# Substitutions in a minibinder against 6-carboxy-5,6,7,8-tetrahydropterin synthase

The starting design is an 85-residue minibinder that lays two helices against its target, bacterial 6-carboxy-5,6,7,8-tetrahydropterin synthase.

Target sequence: MAECFIVSVRIEFSGAHQLHGYDGPCARMHGHNWVVEADVAASALDEIGMAVDFRALRGAMTEIASRFEHRVLNEVPPFTERNPTAENVARHFHEEIAAWLAGRPDAHRLRLHAVTVWENGRSKVRYMRKDSGGGGA

Starting design: GKELERRLAESKELYAEIHGVPQAVFKKLVRVQQELNAAPKSEKKKRARLEREKAEYSAILKVLVAMKREVQRQIDQTEDAIAAQ

Computed backbone of the complex, before any changes:
Amino acid sequence: MAECFIVSVRIEFSGAHQLHGYDGPCARMHGHNWVVEADVAASALDEIGMAVDFRALRGAMTEIASRFEHRVLNEVPPFTERNPTAENVARHFHEEIAAWLAGRPDAHRLRLHAVTVWENGRSKVRYMRKDSGGGGA
Amino acid sequence: GKELERRLAESKELYAEIHGVPQAVFKKLVRVQQELNAAPKSEKKKRARLEREKAEYSAILKVLVAMKREVQRQIDQTEDAIAAQ
């Protein structure tokens, strides 16, 4: 049985959003402290025994989030074109983190398993791509 | 040693002092945006005032967010230095 290591890193950012075309309470502009967690799976450890450096992953995630920090998400691409739902935020972070992983020298052993986004402490969305094998080499 | 740990404590104290300031200004920005969303387009003077306030809070937030990021970076660097001992 092949082994797998999963590294999980969380970041936070503050952002406001409004959902257009929705009649519920979230249709109004309001702010959240968003929590984003990435789960990166490694099929092998590197020469120093790590799946992926926690700080490198955290840094990449923080850079992705920096465009949204203390902003109205609706005014920041891609949310100028899509409702900034937790689902779309999770998908966006998944796309950006997967691109970061794909650009690494060790990309062949890494796969983005999931991105999880919390709008608040009670509700989360987990986004995964079915059959995603970390870019399929 | 003791010098790096003291610097870390000072940086963390500074972070705690400034941590909530960007959020407080952000809450004001969100309220202004809510008022803009609610204001009829015919209320041109009200909308112009709200747009100026939004621009002002946005400009302030950019500076505050950058300052908070820099303090966090200093904390990270100091923690790395301690771990390397």

On the binder's first helix, Phe26 rests against the target's Ser14, Gly15 and Ala16, in a strand, and His70 and Arg71, in a loop. Farther along, binder Gln33 and Gln34 meet target Met29. The second helix also touches target His70 and forms salt bridges, including those from binder Asp76 and Asp80 to target Arg55.

All structures and binding changes here are computed, not measured in the laboratory. Each step makes substitutions in the template, the best binder so far, and is judged against it.

## Step 1: phenylalanine 26 to tryptophan, asparagine 37 to aspartate

With Trp26 and Asp37, the design is predicted to bind far worse. In the template, Phe26 lies across the target's strand and loop, and Asn37 hydrogen-bonds to target Gln18. The variant cannot be placed reliably on the target, so the larger ring, the new charge or both could be responsible. Neither is kept.

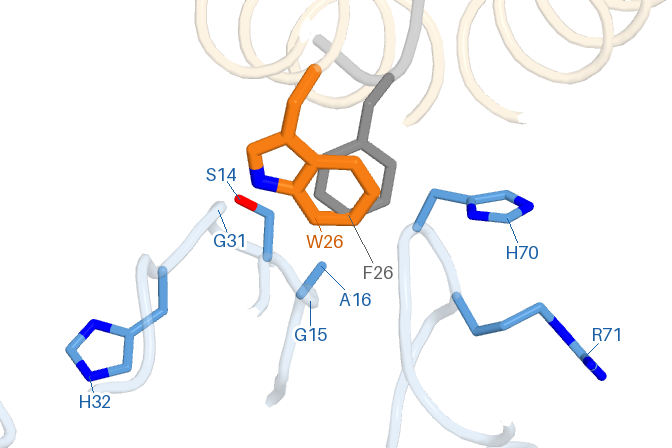
Phenylalanine 26 to tryptophan, with the old side chain gray, the new one orange and target residues, including Ser14, Ala16 and His70, blue. Only one of the repeated predictions is pictured each time, with dashes for its possible hydrogen bonds; the discussion ignores those that don't recur across predictions.

## Step 2: histidine 19 to lysine, lysine 54 to isoleucine

Introducing Lys19 and Ile54 makes the modelled interaction much weaker, and the template stands. His19, on the first helix, has no consistent partner, whereas Lys54, on the second, forms a salt bridge with target Glu75. Isoleucine cannot pair with that charge, a plausible cost, but the variant yields no dependable bound structure to examine.

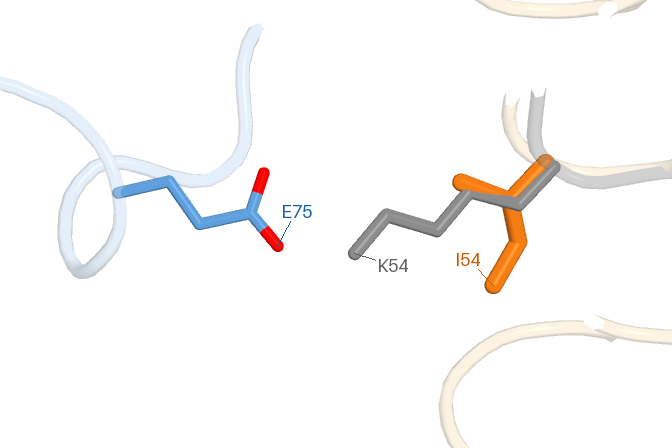
Lysine 54 to isoleucine near target Glu75, with the variant superimposed on the earlier design's pose.

## Step 3: leucine 61 to phenylalanine, arginine 69 to tyrosine

Placing Phe61 and Tyr69 on the second helix is predicted to destabilize the complex greatly. Binder Leu61 originally touches target His70, and binder Arg69 pairs with target Glu63; afterward, no convincing arrangement emerges. Crowding at the histidine or loss of the charge pair could explain this. Both substitutions are dropped.

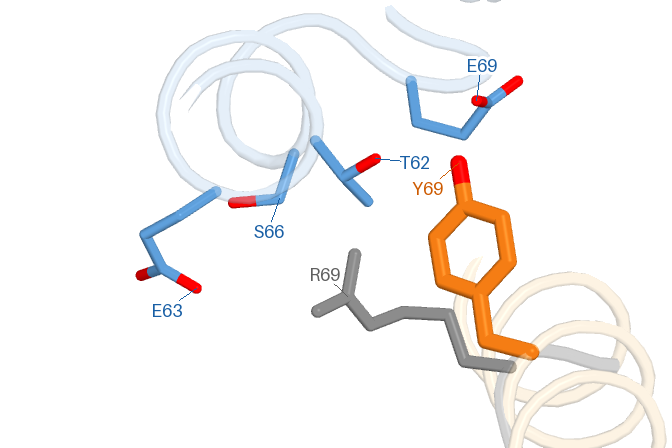
Arginine 69 to tyrosine, overlaid on the earlier design's pose, near target Thr62, Glu63, Ser66 and Glu69.

## Step 4: proline 22 to tyrosine

Tyr22, in the first helix, leaves predicted binding about the same. Proline touches only target His70, while tyrosine also reaches Ser14 and Glu69, hydrogen-bonding to Glu69 and the His70 backbone. Among other shifts, binder Gln23 loses its hydrogen bonds to target Ser14 and His70. Gains and losses may cancel, and the template is unchanged.

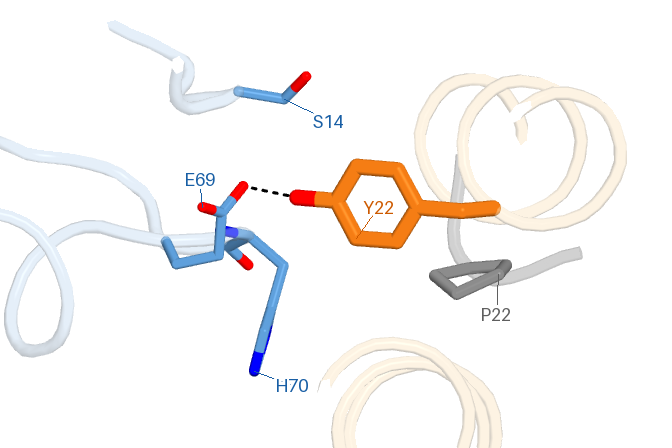
Proline 22 to tyrosine beside target Ser14, Glu69 and His70.

## Step 5: proline 22 to threonine

The Thr22 variant is predicted to bind more tightly and becomes the template. Threonine leans on target His70 just as proline does, so the contacts do not explain the gain. One possibility is that restoring a backbone amide hydrogen, which proline lacks, helps the helix without adding tyrosine's bulk.

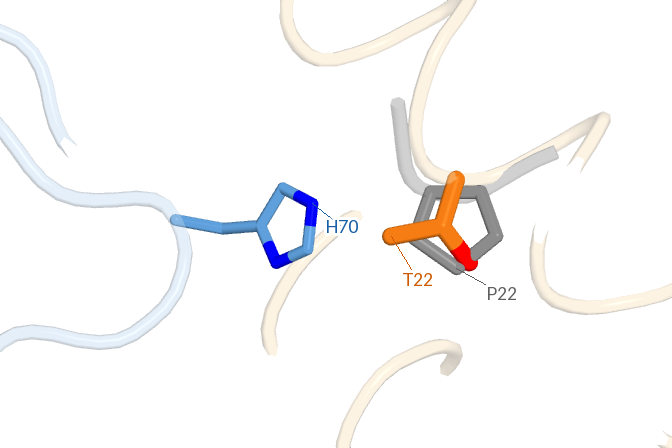
Proline 22 to threonine beside target His70.

## Step 6: phenylalanine 26 to tryptophan

On its own, Trp26 makes little difference to the modelled interaction and is not retained. The larger ring covers the same target residues as phenylalanine: Ser14, Gly15, Ala16, His70 and Arg71. This tolerance casts suspicion on Asp37 in step 1, although the template has since acquired Thr22.

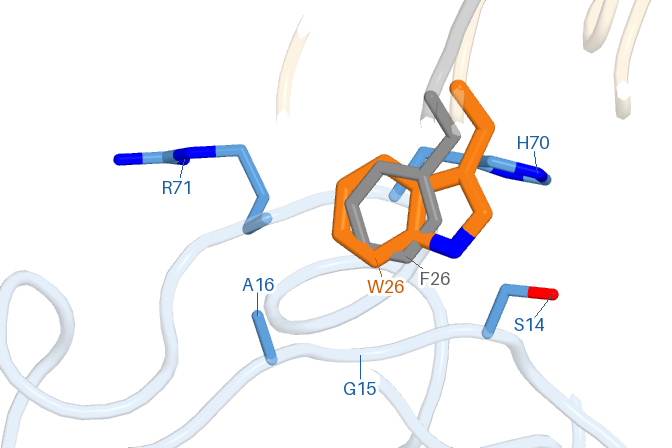
Phenylalanine 26 to tryptophan with target Ser14, Gly15, Ala16, His70 and Arg71.

## Step 7: valine 32 to alanine, alanine 39 to threonine

The design carrying Ala32 and Thr39 is predicted to bind about as well as the template, which stays. Position 32 lies in the first helix and position 39 in a loop. Neither engages the target consistently before or after, which probably explains the tolerance.

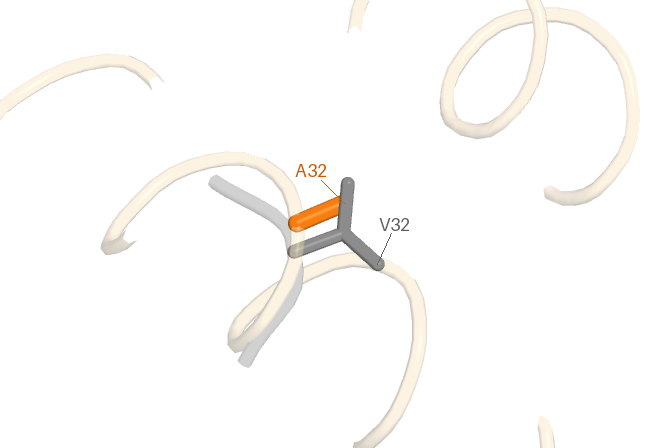
Valine 32 to alanine, with no target residue near enough to show.

## Step 8: valine 65 to asparagine

With Asn65 on the second helix, the modelled interaction gets stronger. Valine sits against target Glu69 and His70, whereas asparagine hydrogen-bonds to His70. A histidine ring has nitrogens that can donate or accept hydrogen bonds, so an amide plausibly suits this polar spot better than a hydrocarbon. Asn65 joins Thr22 in the template.

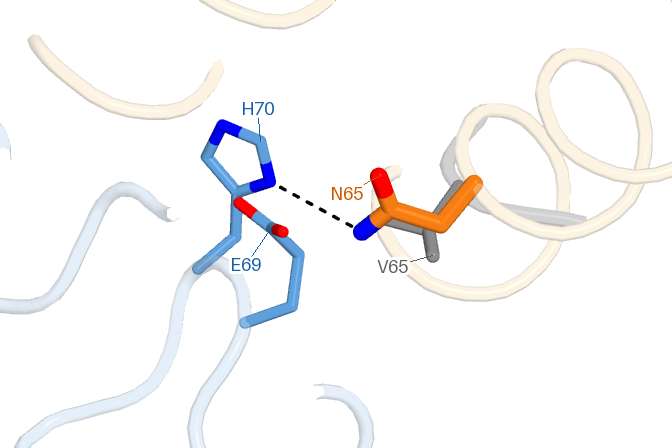
Valine 65 to asparagine beside target Glu69 and His70.

## Step 9: glutamine 33 to phenylalanine

The Phe33 variant is predicted to bind more weakly and is set aside. From the first helix, glutamine touches target Met29 and Val72. Phenylalanine keeps these nonpolar partners but also meets target Glu75. In this orientation, the ring may shield a carboxylate from water without offering a hydrogen bond in return.

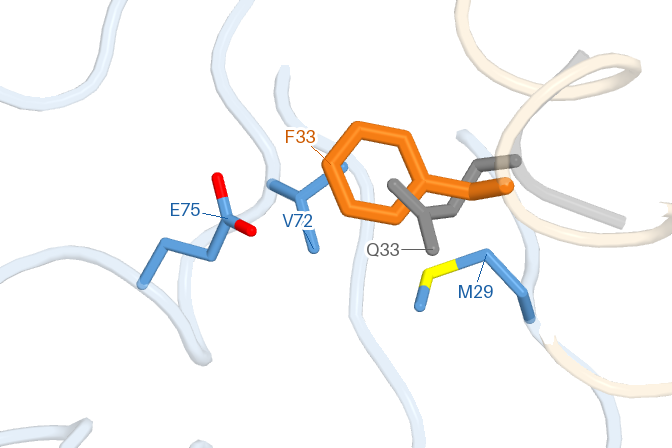
Glutamine 33 to phenylalanine among target Met29, Val72 and Glu75.

## Step 10: phenylalanine 26 to tryptophan, glutamine 33 to phenylalanine

Together, Trp26 and Phe33 are predicted to stabilize the complex, and both enter the template. Trp26 keeps its predecessor's contacts with target Ser14, Gly15, Ala16 and His70. Phe33 still meets target Met29 and Val72, but now reaches Ala16 and Arg71 instead of Glu75.

Nearby, binder Gln23 trades its hydrogen bonds with target Ser14 and His70 for a bond to target Asn33. Binder Thr22 leaves target His70, and binder Asn37 settles against target Met29.

Neither substitution helps alone, although Trp26 is tried singly only before Asn65 arrives. A reasonable inference is that tryptophan shifts the helix enough to seat Phe33 more favorably.

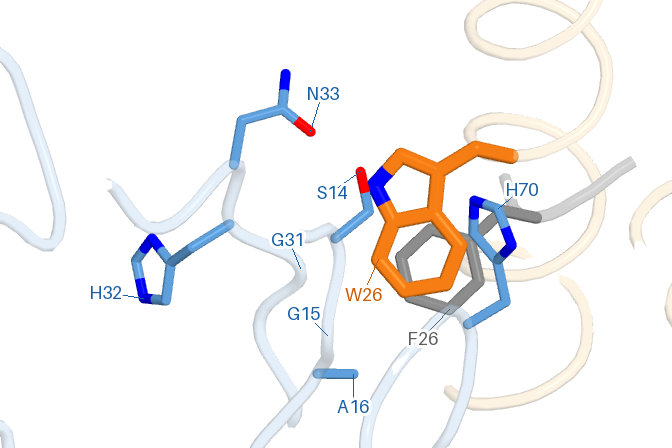
Phenylalanine 26 to tryptophan with target Ser14 to Ala16, Gly31 to Asn33, and His70.

## Step 11: tryptophan 26 to alanine

With Ala26, the design is predicted to bind far worse, so tryptophan stays. Its broad ring spans the target from Ser14, Gly15 and Ala16 to His70, a surface that a methyl group cannot cover. The variant has no well-defined bound position, suggesting that this ring anchors the interface.

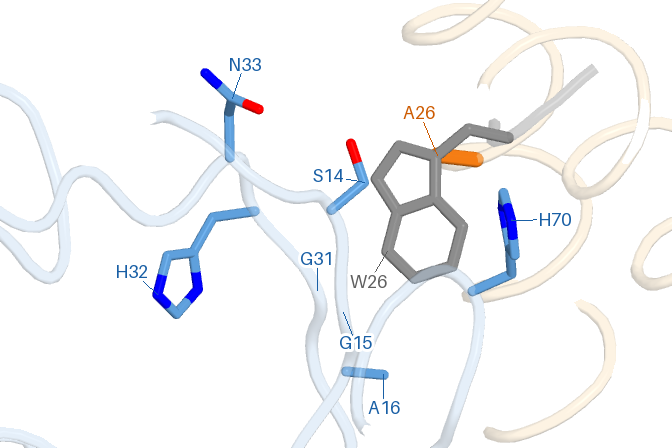
Tryptophan 26 to alanine with target Ser14 to Ala16, Gly31 to Asn33, and His70.

## Step 12: histidine 19 to lysine

Predicted binding holds steady with Lys19, which is not adopted. Histidine only grazes target Glu12, while lysine forms a salt bridge with it, perhaps gaining no more than it costs to draw the charges away from water. The result points toward Ile54 as the difficulty in step 2, though the templates differ.

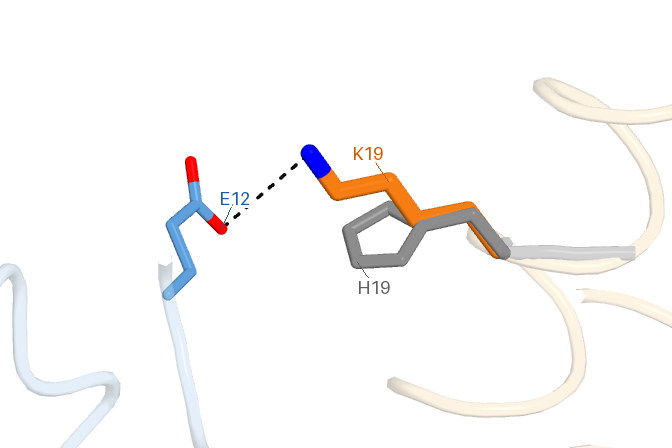
Histidine 19 to lysine beside target Glu12.

## Step 13: asparagine 37 to tyrosine

Tyr37 is predicted neither to stabilize nor to destabilize the complex appreciably. Asparagine hydrogen-bonds to target Gln18 and touches Met29. Tyrosine keeps Met29, adds Val72 and hydrogen-bonds to Glu75 instead. The exchange of target partners appears even, and the template keeps Asn37.

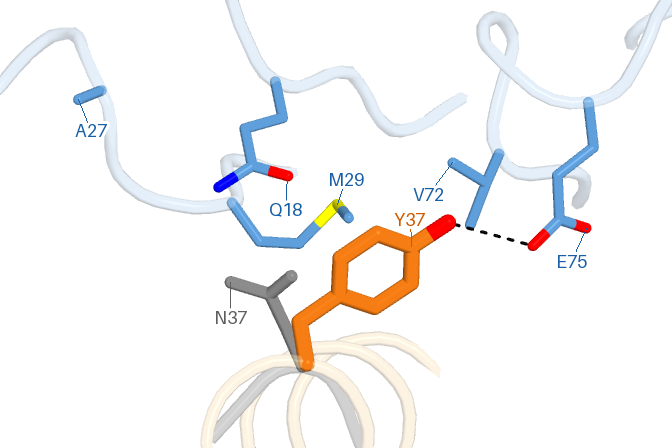
Asparagine 37 to tyrosine among target Gln18, Ala27, Met29, Val72 and Glu75.

## Step 14: asparagine 37 to serine

With Ser37, the modelled interaction is essentially unchanged, and the template stands. Serine preserves both the hydrogen bond to target Gln18 and the contact with Met29. A small hydroxyl side chain seems able to do the amide's job.

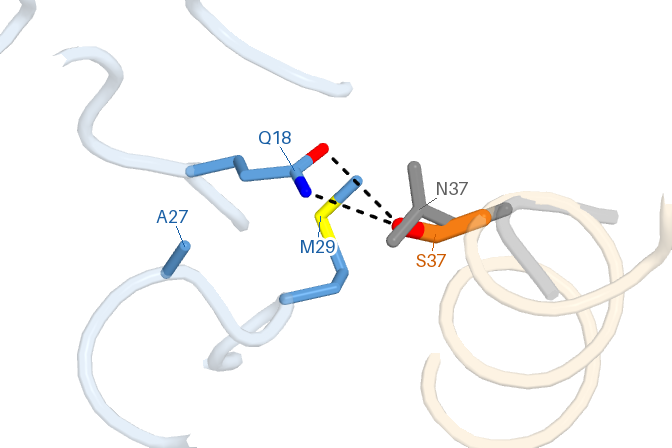
Asparagine 37 to serine near target Gln18, Ala27 and Met29.

## Step 15: phenylalanine 33 to serine, asparagine 37 to aspartate

Combining Ser33 with Asp37 is predicted to destabilize the complex severely, and both are discarded. No trustworthy placement remains. Serine is probably too small and polar to replace the ring against target Ala16, Met29, Arg71 and Val72, while aspartate would bring a charge beside target Gln18 and Met29. Asp37 also appears in step 1, but never alone, so its share is uncertain.

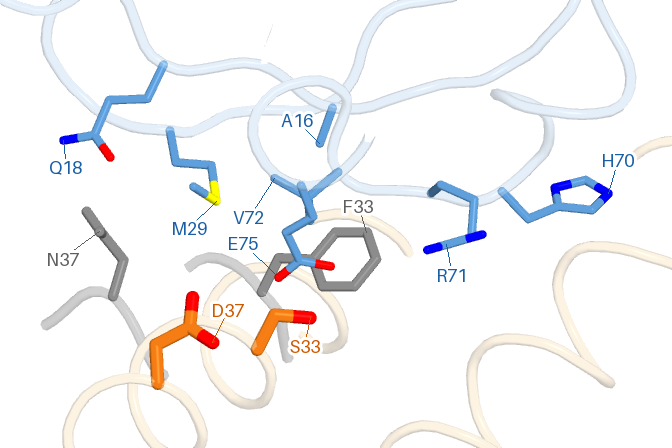
Phenylalanine 33 to serine and asparagine 37 to aspartate, with target residues including Ala16, Gln18, Met29 and Val72.

## Step 16: histidine 19 to tyrosine, asparagine 37 to glutamine

The variant with Tyr19 and Gln37 is predicted to bind much like the template and does not replace it. Tyrosine lies against target Glu12 and hydrogen-bonds to it, where histidine merely brushes it. Glutamine retains asparagine's contacts with target Gln18 and Met29 and adds a hydrogen bond to the Met29 backbone. These added bonds may simply replace bonds to water.

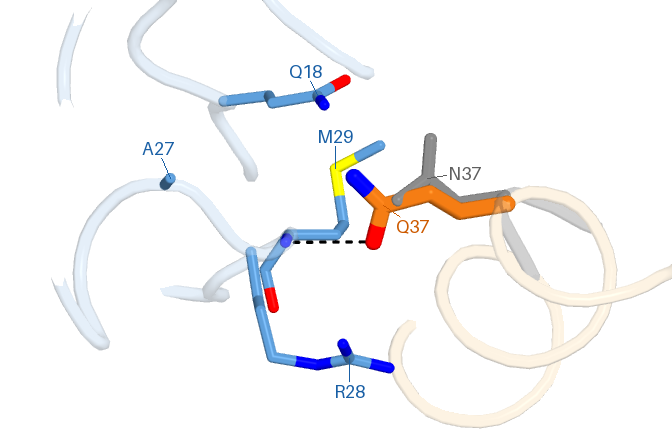
Asparagine 37 to glutamine near target Gln18, Ala27, Arg28 and Met29.

## The resulting design

The best design comes from step 10. It carries Thr22, Trp26, Phe33 and Asn65, has a confidently modelled interface, and is predicted to bind far better than the starting design.

Final sequence: GKELERRLAESKELYAEIHGVTQAVWKKLVRVFQELNAAPKSEKKKRARLEREKAEYSAILKVLNAMKREVQRQIDQTEDAIAAQ

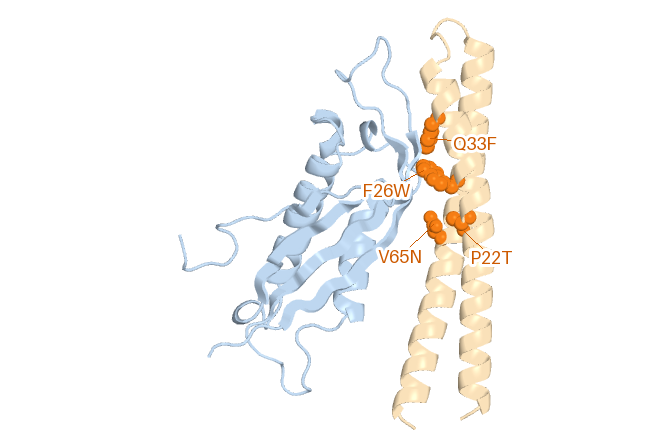
The whole final complex, with the target pale blue, the binder pale orange and side chains that differ from the start as orange spheres.

## What this target wants from a binder

The predictions favor paired aromatic residues on the first helix: tryptophan at 26, over the small side chains of the target's Ser14 to Ala16 strand, and phenylalanine at 33, against target Met29 and Val72. Phe33 helps only alongside Trp26. Threonine is preferred at binder position 22, for reasons the contacts leave open.

Around target His70, the favored design combines nonpolar contact from binder Leu29 and Leu61 with a hydrogen bond from Asn65. Its acidic Asp76, Glu79 and Asp80 pair with target Arg55, and Asp76 also with Arg58, though no step tests them. Binder position 37 accepts neutral hydrogen-bonding side chains of varied size, while extra contacts from position 19 bring no clear predicted gain.

The predictions argue most directly against removing the ring at 26. They also counsel caution with Ser33, Asp37, Ile54, Phe61 and Tyr69 in the binder, although each is seen only as part of a double substitution.